User: Here are a carbonic anhydrase target and a nanobody designed against it.

Target: MEFASAINCMDGRTQEPVINWLKANYGVKYVDMITEAGPIKIISENSDSCIINSIRERLDISIKAHGSKLIAIVGHYDCAKNPESKNVQIKQIRECINIIKEWFEIEIIGLWVNENWQVEKI

Starting design: EVQLLESGGGLVQPGGSLRLSCAASGFTFSSYYMSWVRQAPGKGPEWVSGIFYTDGSTYYADSVKGRFTISRDNSKNTLYLQMNSLRAEDTAVYYCAKGGFPGNLDSTYYYRGQGTLVTVSS

How does the nanobody sit on the target?

Model: All structures and binding effects here come from computation rather than experiment. Numbering is sequential along each chain, not by an antibody scheme.

In the binder's CDR1, the Ser31 backbone and Tyr32 meet target Asn46, while Tyr33 lies against target Glu45. In CDR2, Phe52, Tyr53, Thr54 and Tyr59 line the target's helical stretch from Val88 to Ile99, and binder Asp55 sits near the like-charged target Glu95. In CDR3, Phe101 nestles among the target's Lys41, Glu45, Glu84, Val88 and Gln92, with nearby glycines making backbone hydrogen bonds.

User: Take each variant against its parent, the best design so far. What does mutating the binder's phenylalanine 101 to leucine do to binding?

Model: It greatly weakens predicted binding. The Phe101 ring spans several target side chains, and with leucine no reliable binding pose emerges. A smaller, branched group probably cannot replace that broad, flat surface.

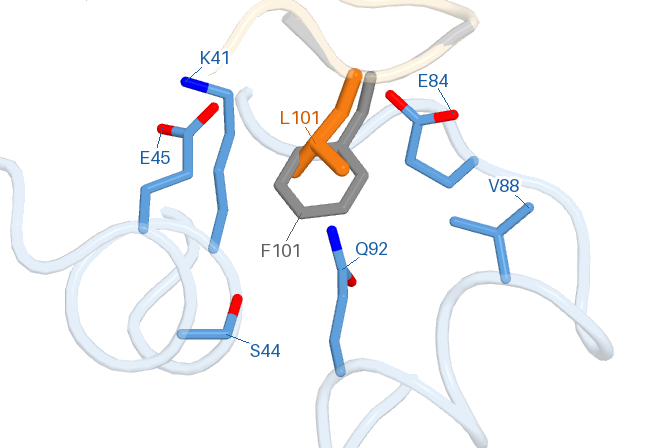
Phenylalanine 101 (old side chain, gray) to leucine (new, orange), with target Lys41, Glu45, Glu84, Val88 and Gln92 in blue. Each close-up shows one of several predicted models, with close polar atoms joined by dashes; a bond that most other predictions lack is treated as absent in the text.

User: How would tyrosine 32 to leucine plus proline 102 to methionine change engagement with the target?

Model: Modelled engagement weakens sharply. In the parent, Tyr32 rests on target Asn46 and Pro102 only grazes target Glu84 and Val88. The variant's placement is uncertain. Lost aromatic packing or a looser CDR3 could be responsible.

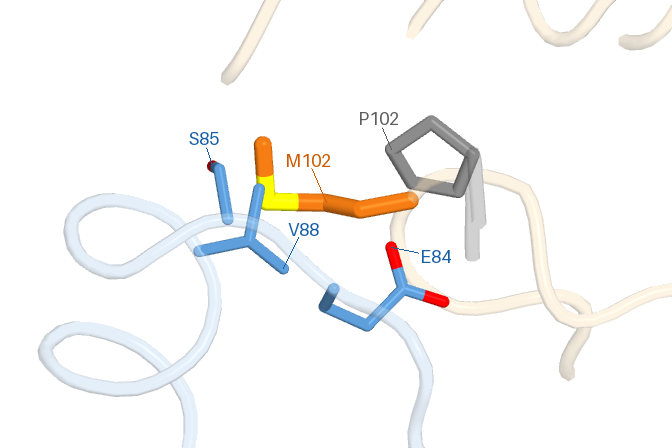
Proline 102 to methionine, near target Glu84 and Val88.

User: Weaker or stronger: the binder with tyrosine 32 to serine and tyrosine 33 to asparagine?

Model: Much weaker, by prediction. The rings that lie against target Asn46 and Glu45 both give way to small polar groups, and no convincing complex forms. These may be too short to reach, though neither mutation can be blamed individually.

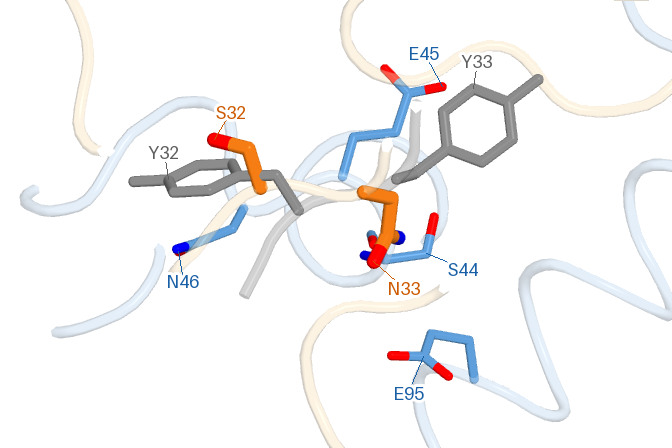
Tyrosine 32 to serine and tyrosine 33 to asparagine, near target Glu45 and Asn46.

User: Should I expect threonine 54 to lysine to boost binding?

Model: No, expect a decline. Binder Thr54 hydrogen-bonds to target Glu95 and Asn98. Lysine might seem a good partner for the glutamate, but the variant has no dependable pose. A short hydroxyl likely suits this spacing better than a long, charged chain.

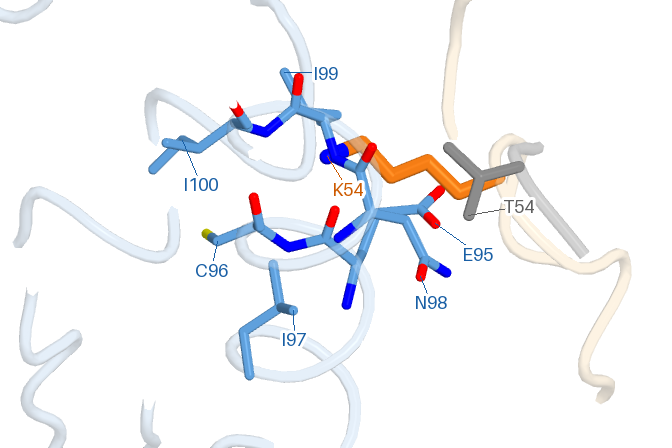
Threonine 54 to lysine, beside target Glu95 and Asn98.

User: How should the phenylalanine 101 to tyrosine variant rank against the parent?

Model: Below it in predicted binding. Only a hydroxyl is added, yet the binding position becomes unclear. Among the target side chains surrounding the ring, that hydroxyl may lack room or shed water without gaining a good hydrogen bond.

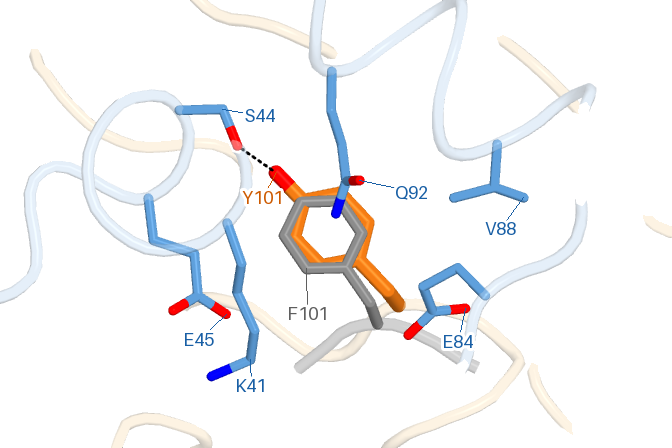
Phenylalanine 101 to tyrosine, among target Lys41, Glu45, Glu84, Val88 and Gln92.

User: Determine whether binding rises after tyrosine 53 to histidine.

Model: No, computed binding falls. Binder Tyr53 leans on target Glu95 and Ile99 and makes a backbone hydrogen bond to that glutamate. Histidine yields no settled arrangement, perhaps because its smaller, more polar ring covers the isoleucine poorly.

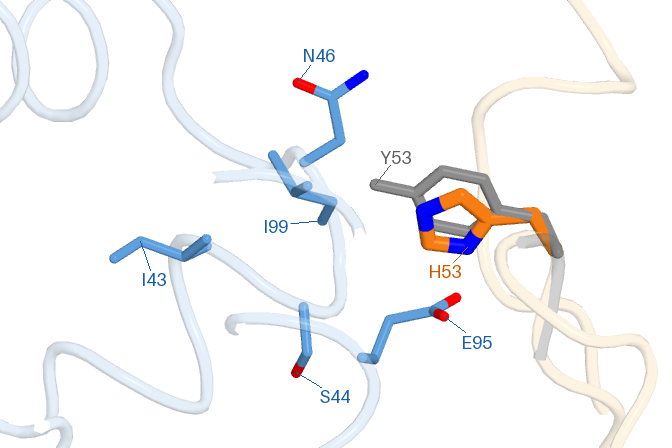
Tyrosine 53 to histidine, near target Glu95 and Ile99.

User: What does threonine 54 to serine, together with tyrosine 109 to aspartate, do to binding?

Model: It greatly strengthens predicted binding. Binder Ser54 keeps the hydrogen bonds to target Glu95 and Asn98 while giving up threonine's packing against them. Binder Tyr109 has no steady target contact, whereas Asp109 forms a salt bridge with target Lys41.

Elsewhere, binder Tyr53 gains contact with target Asn46, and binder Asn104 now touches target Lys41 and makes a backbone hydrogen bond to target Glu84. This comparison alone cannot divide the credit. Both mutations carry forward in the new parent.

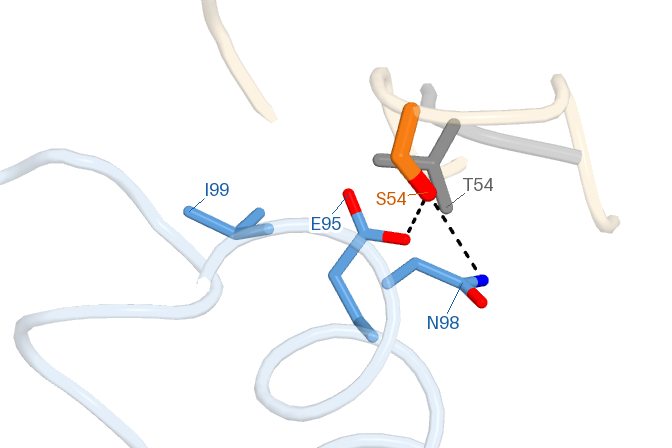
Threonine 54 to serine, beside target Glu95 and Asn98.

User: How would tyrosine 53 to serine plus proline 102 to phenylalanine change engagement?

Model: It is expected to weaken severely. In this parent, Tyr53 hydrogen-bonds to the backbone of target Ile43 and touches target Ser44, Asn46, Glu95 and Ile99, while binder Pro102 rests on target Val88. The variant cannot be placed reliably. Serine may leave a gap, and phenylalanine may crowd or reshape CDR3.

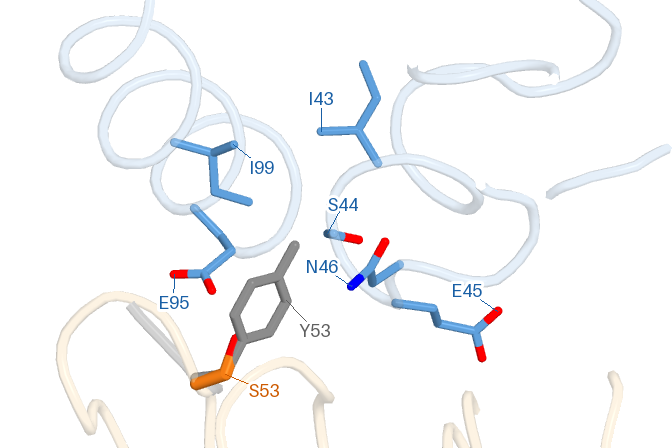
Tyrosine 53 to serine, near target Ile43, Asn46, Glu95 and Ile99.

User: Weaker or stronger with tyrosine 32 to phenylalanine and tyrosine 53 to serine?

Model: Far weaker in the predictions, with no clear pose. Binder Phe32 still offers a ring to target Asn46, so suspicion falls on losing binder Tyr53 and its wide reach, although this pair does not prove it.

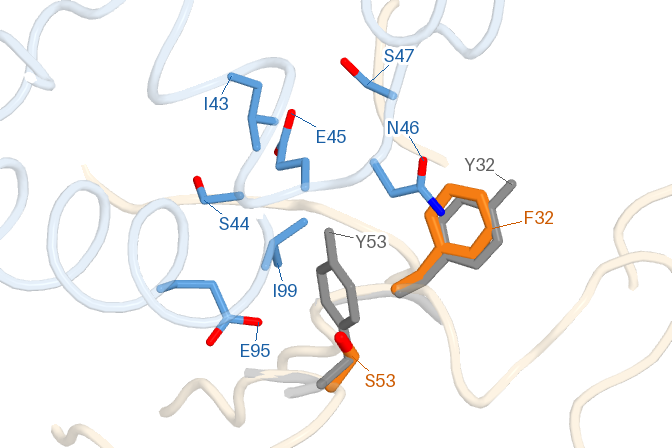
Tyrosine 32 to phenylalanine and tyrosine 53 to serine, near target Ile43, Asn46 and Ile99.

User: Where does tyrosine 33 to asparagine with tyrosine 59 to tryptophan rank?

Model: Far below the parent in modelled binding. The parent's Tyr33 covers target Glu45, and its Tyr59 meets target Val88 and Lys91. Shrinking one and enlarging the other leaves no trustworthy complex, which could reflect lost packing, added crowding or both.

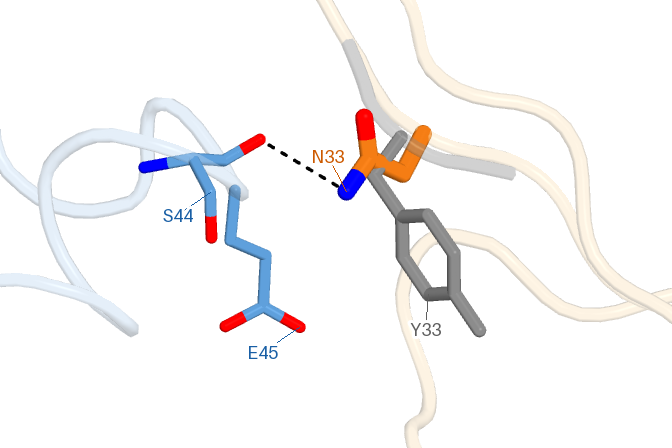
Tyrosine 33 to asparagine, beside target Ser44 and Glu45.

User: Should I expect a boost from tyrosine 53 to serine alone?

Model: No, expect a steep decline. This mutation is enough by itself to unsettle the pose. Serine keeps a hydroxyl, but presumably cannot carry it to the backbone of target Ile43 or cover target Ile99 as the ring does.

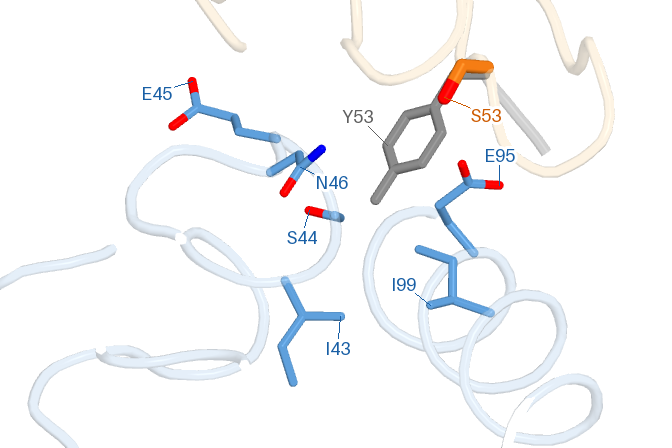
Tyrosine 53 to serine, with target Ile43, Ser44, Asn46, Glu95 and Ile99.

User: Does binding rise after tyrosine 32 to leucine and proline 102 to leucine?

Model: No, predicted binding falls a long way. The parent's contacts with target Asn46 and Val88 give way to an uncertain fit. As with the earlier leucine and methionine pair, hydrophobicity alone seems unable to replace the aromatic ring, the rigid proline or both.

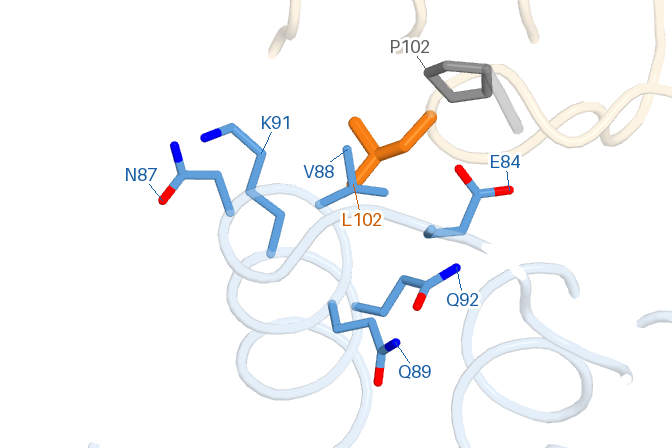
Proline 102 to leucine, near target Glu84, Val88 and Gln92.

User: What do tyrosine 32 to histidine and tyrosine 53 to arginine do to binding?

Model: They weaken computed binding substantially, and no well-defined interface remains. Both parent tyrosines touch target Asn46. Arginine has length, but its flexible, charged chain is probably a poor substitute for a ring against target Ile99. Histidine's share is unresolved.

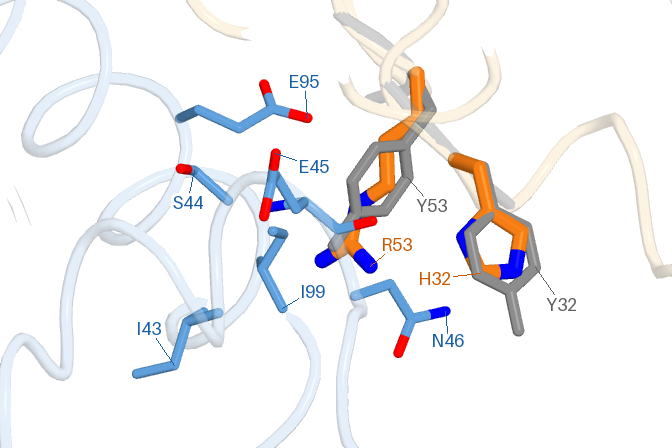
Tyrosine 32 to histidine and tyrosine 53 to arginine, near target Asn46, Glu95 and Ile99.

User: How would returning aspartate 109 to tyrosine change engagement?

Model: Predicted engagement weakens greatly. The salt bridge to target Lys41 disappears, and tyrosine finds no lasting partner. Binder Asn104 also loses its contact with that lysine and its backbone hydrogen bond to target Glu84. This isolates a contribution from binder Asp109, whose charge pairing may steady the surrounding loop.

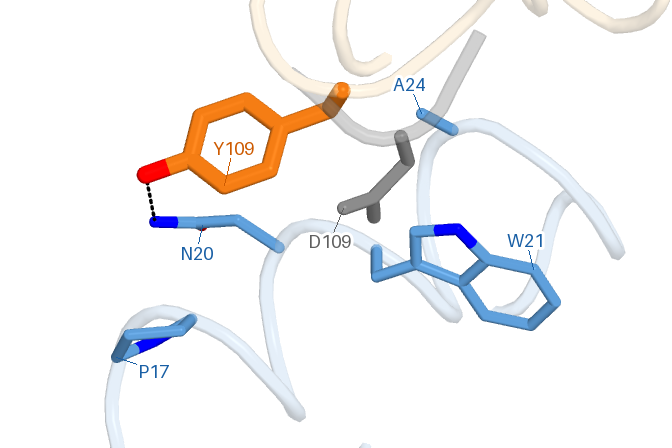
Aspartate 109 to tyrosine, with target Pro17, Asn20, Trp21 and Ala24.

User: Weaker or stronger on returning serine 54 to threonine?

Model: Much weaker, as modelled, so serine matters too. Threonine retains the hydrogen bonds to target Glu95 and Asn98 and even adds packing there. However, binder Tyr53 loses target Asn46, and binder Asn104 loses its backbone bond to target Glu84. The extra methyl may nudge the binder out of position, so that more local contact costs fit elsewhere.

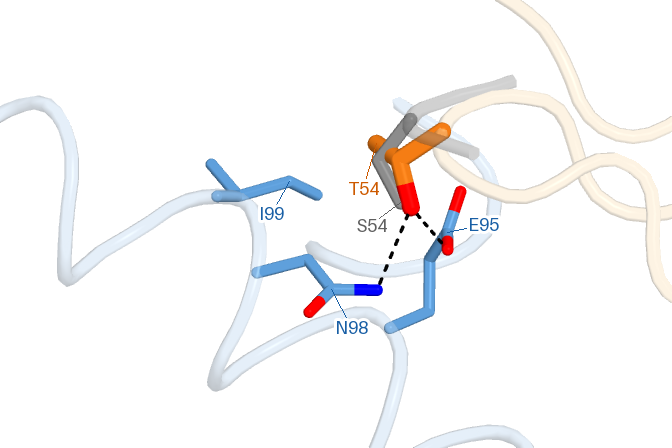
Serine 54 to threonine, beside target Glu95 and Asn98.

User: Should I expect tyrosine 59 to phenylalanine to boost binding?

Model: Yes, a boost is predicted. Either ring lies against target Val88 and Lys91, and binder Ser54 gains packing with target Asn98. The unchanged local contacts do not explain the gain, though dropping the hydroxyl may suit the valine and the lysine's hydrocarbon stem. This mutation carries forward.

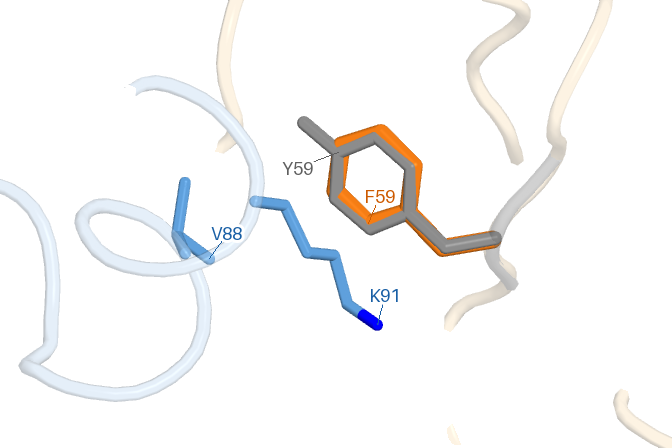
Tyrosine 59 to phenylalanine, against target Val88 and Lys91.

User: Which design ranks best overall?

Model: The one combining threonine 54 to serine, tyrosine 59 to phenylalanine and tyrosine 109 to aspartate. Its predicted binding is far better than the starting design's, and its interface is modelled with confidence.

Final design: EVQLLESGGGLVQPGGSLRLSCAASGFTFSSYYMSWVRQAPGKGPEWVSGIFYSDGSTFYADSVKGRFTISRDNSKNTLYLQMNSLRAEDTAVYYCAKGGFPGNLDSTDYYRGQGTLVTVSS

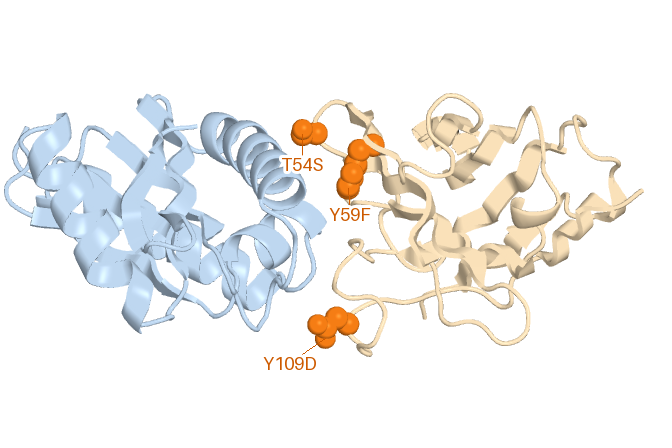
The whole final complex, with the target pale blue, the binder pale orange and the side chains that differ from the start as orange spheres.

User: What does this target want from a binder?

Model: The predictions favor particular aromatic rings on the binder: Phe101 among target Lys41, Glu45, Glu84 and Gln92, Tyr53 reaching between target Ile43 and Ile99, and Phe59 against target Val88 and Lys91. They also favor a small hydroxyl, Ser54, for target Glu95 and Asn98, and a negative charge, Asp109, opposite target Lys41. Keeping binder Tyr32, Tyr33 and Pro102 looks prudent, although that evidence comes only from paired mutations.

On the binder, they argue against leucine or tyrosine at 101, serine or histidine at 53, threonine or lysine at 54, and tyrosine in place of the charge at 109. Even conservative swaps need care, since a single methyl or hydroxyl can shift predicted binding to this surface.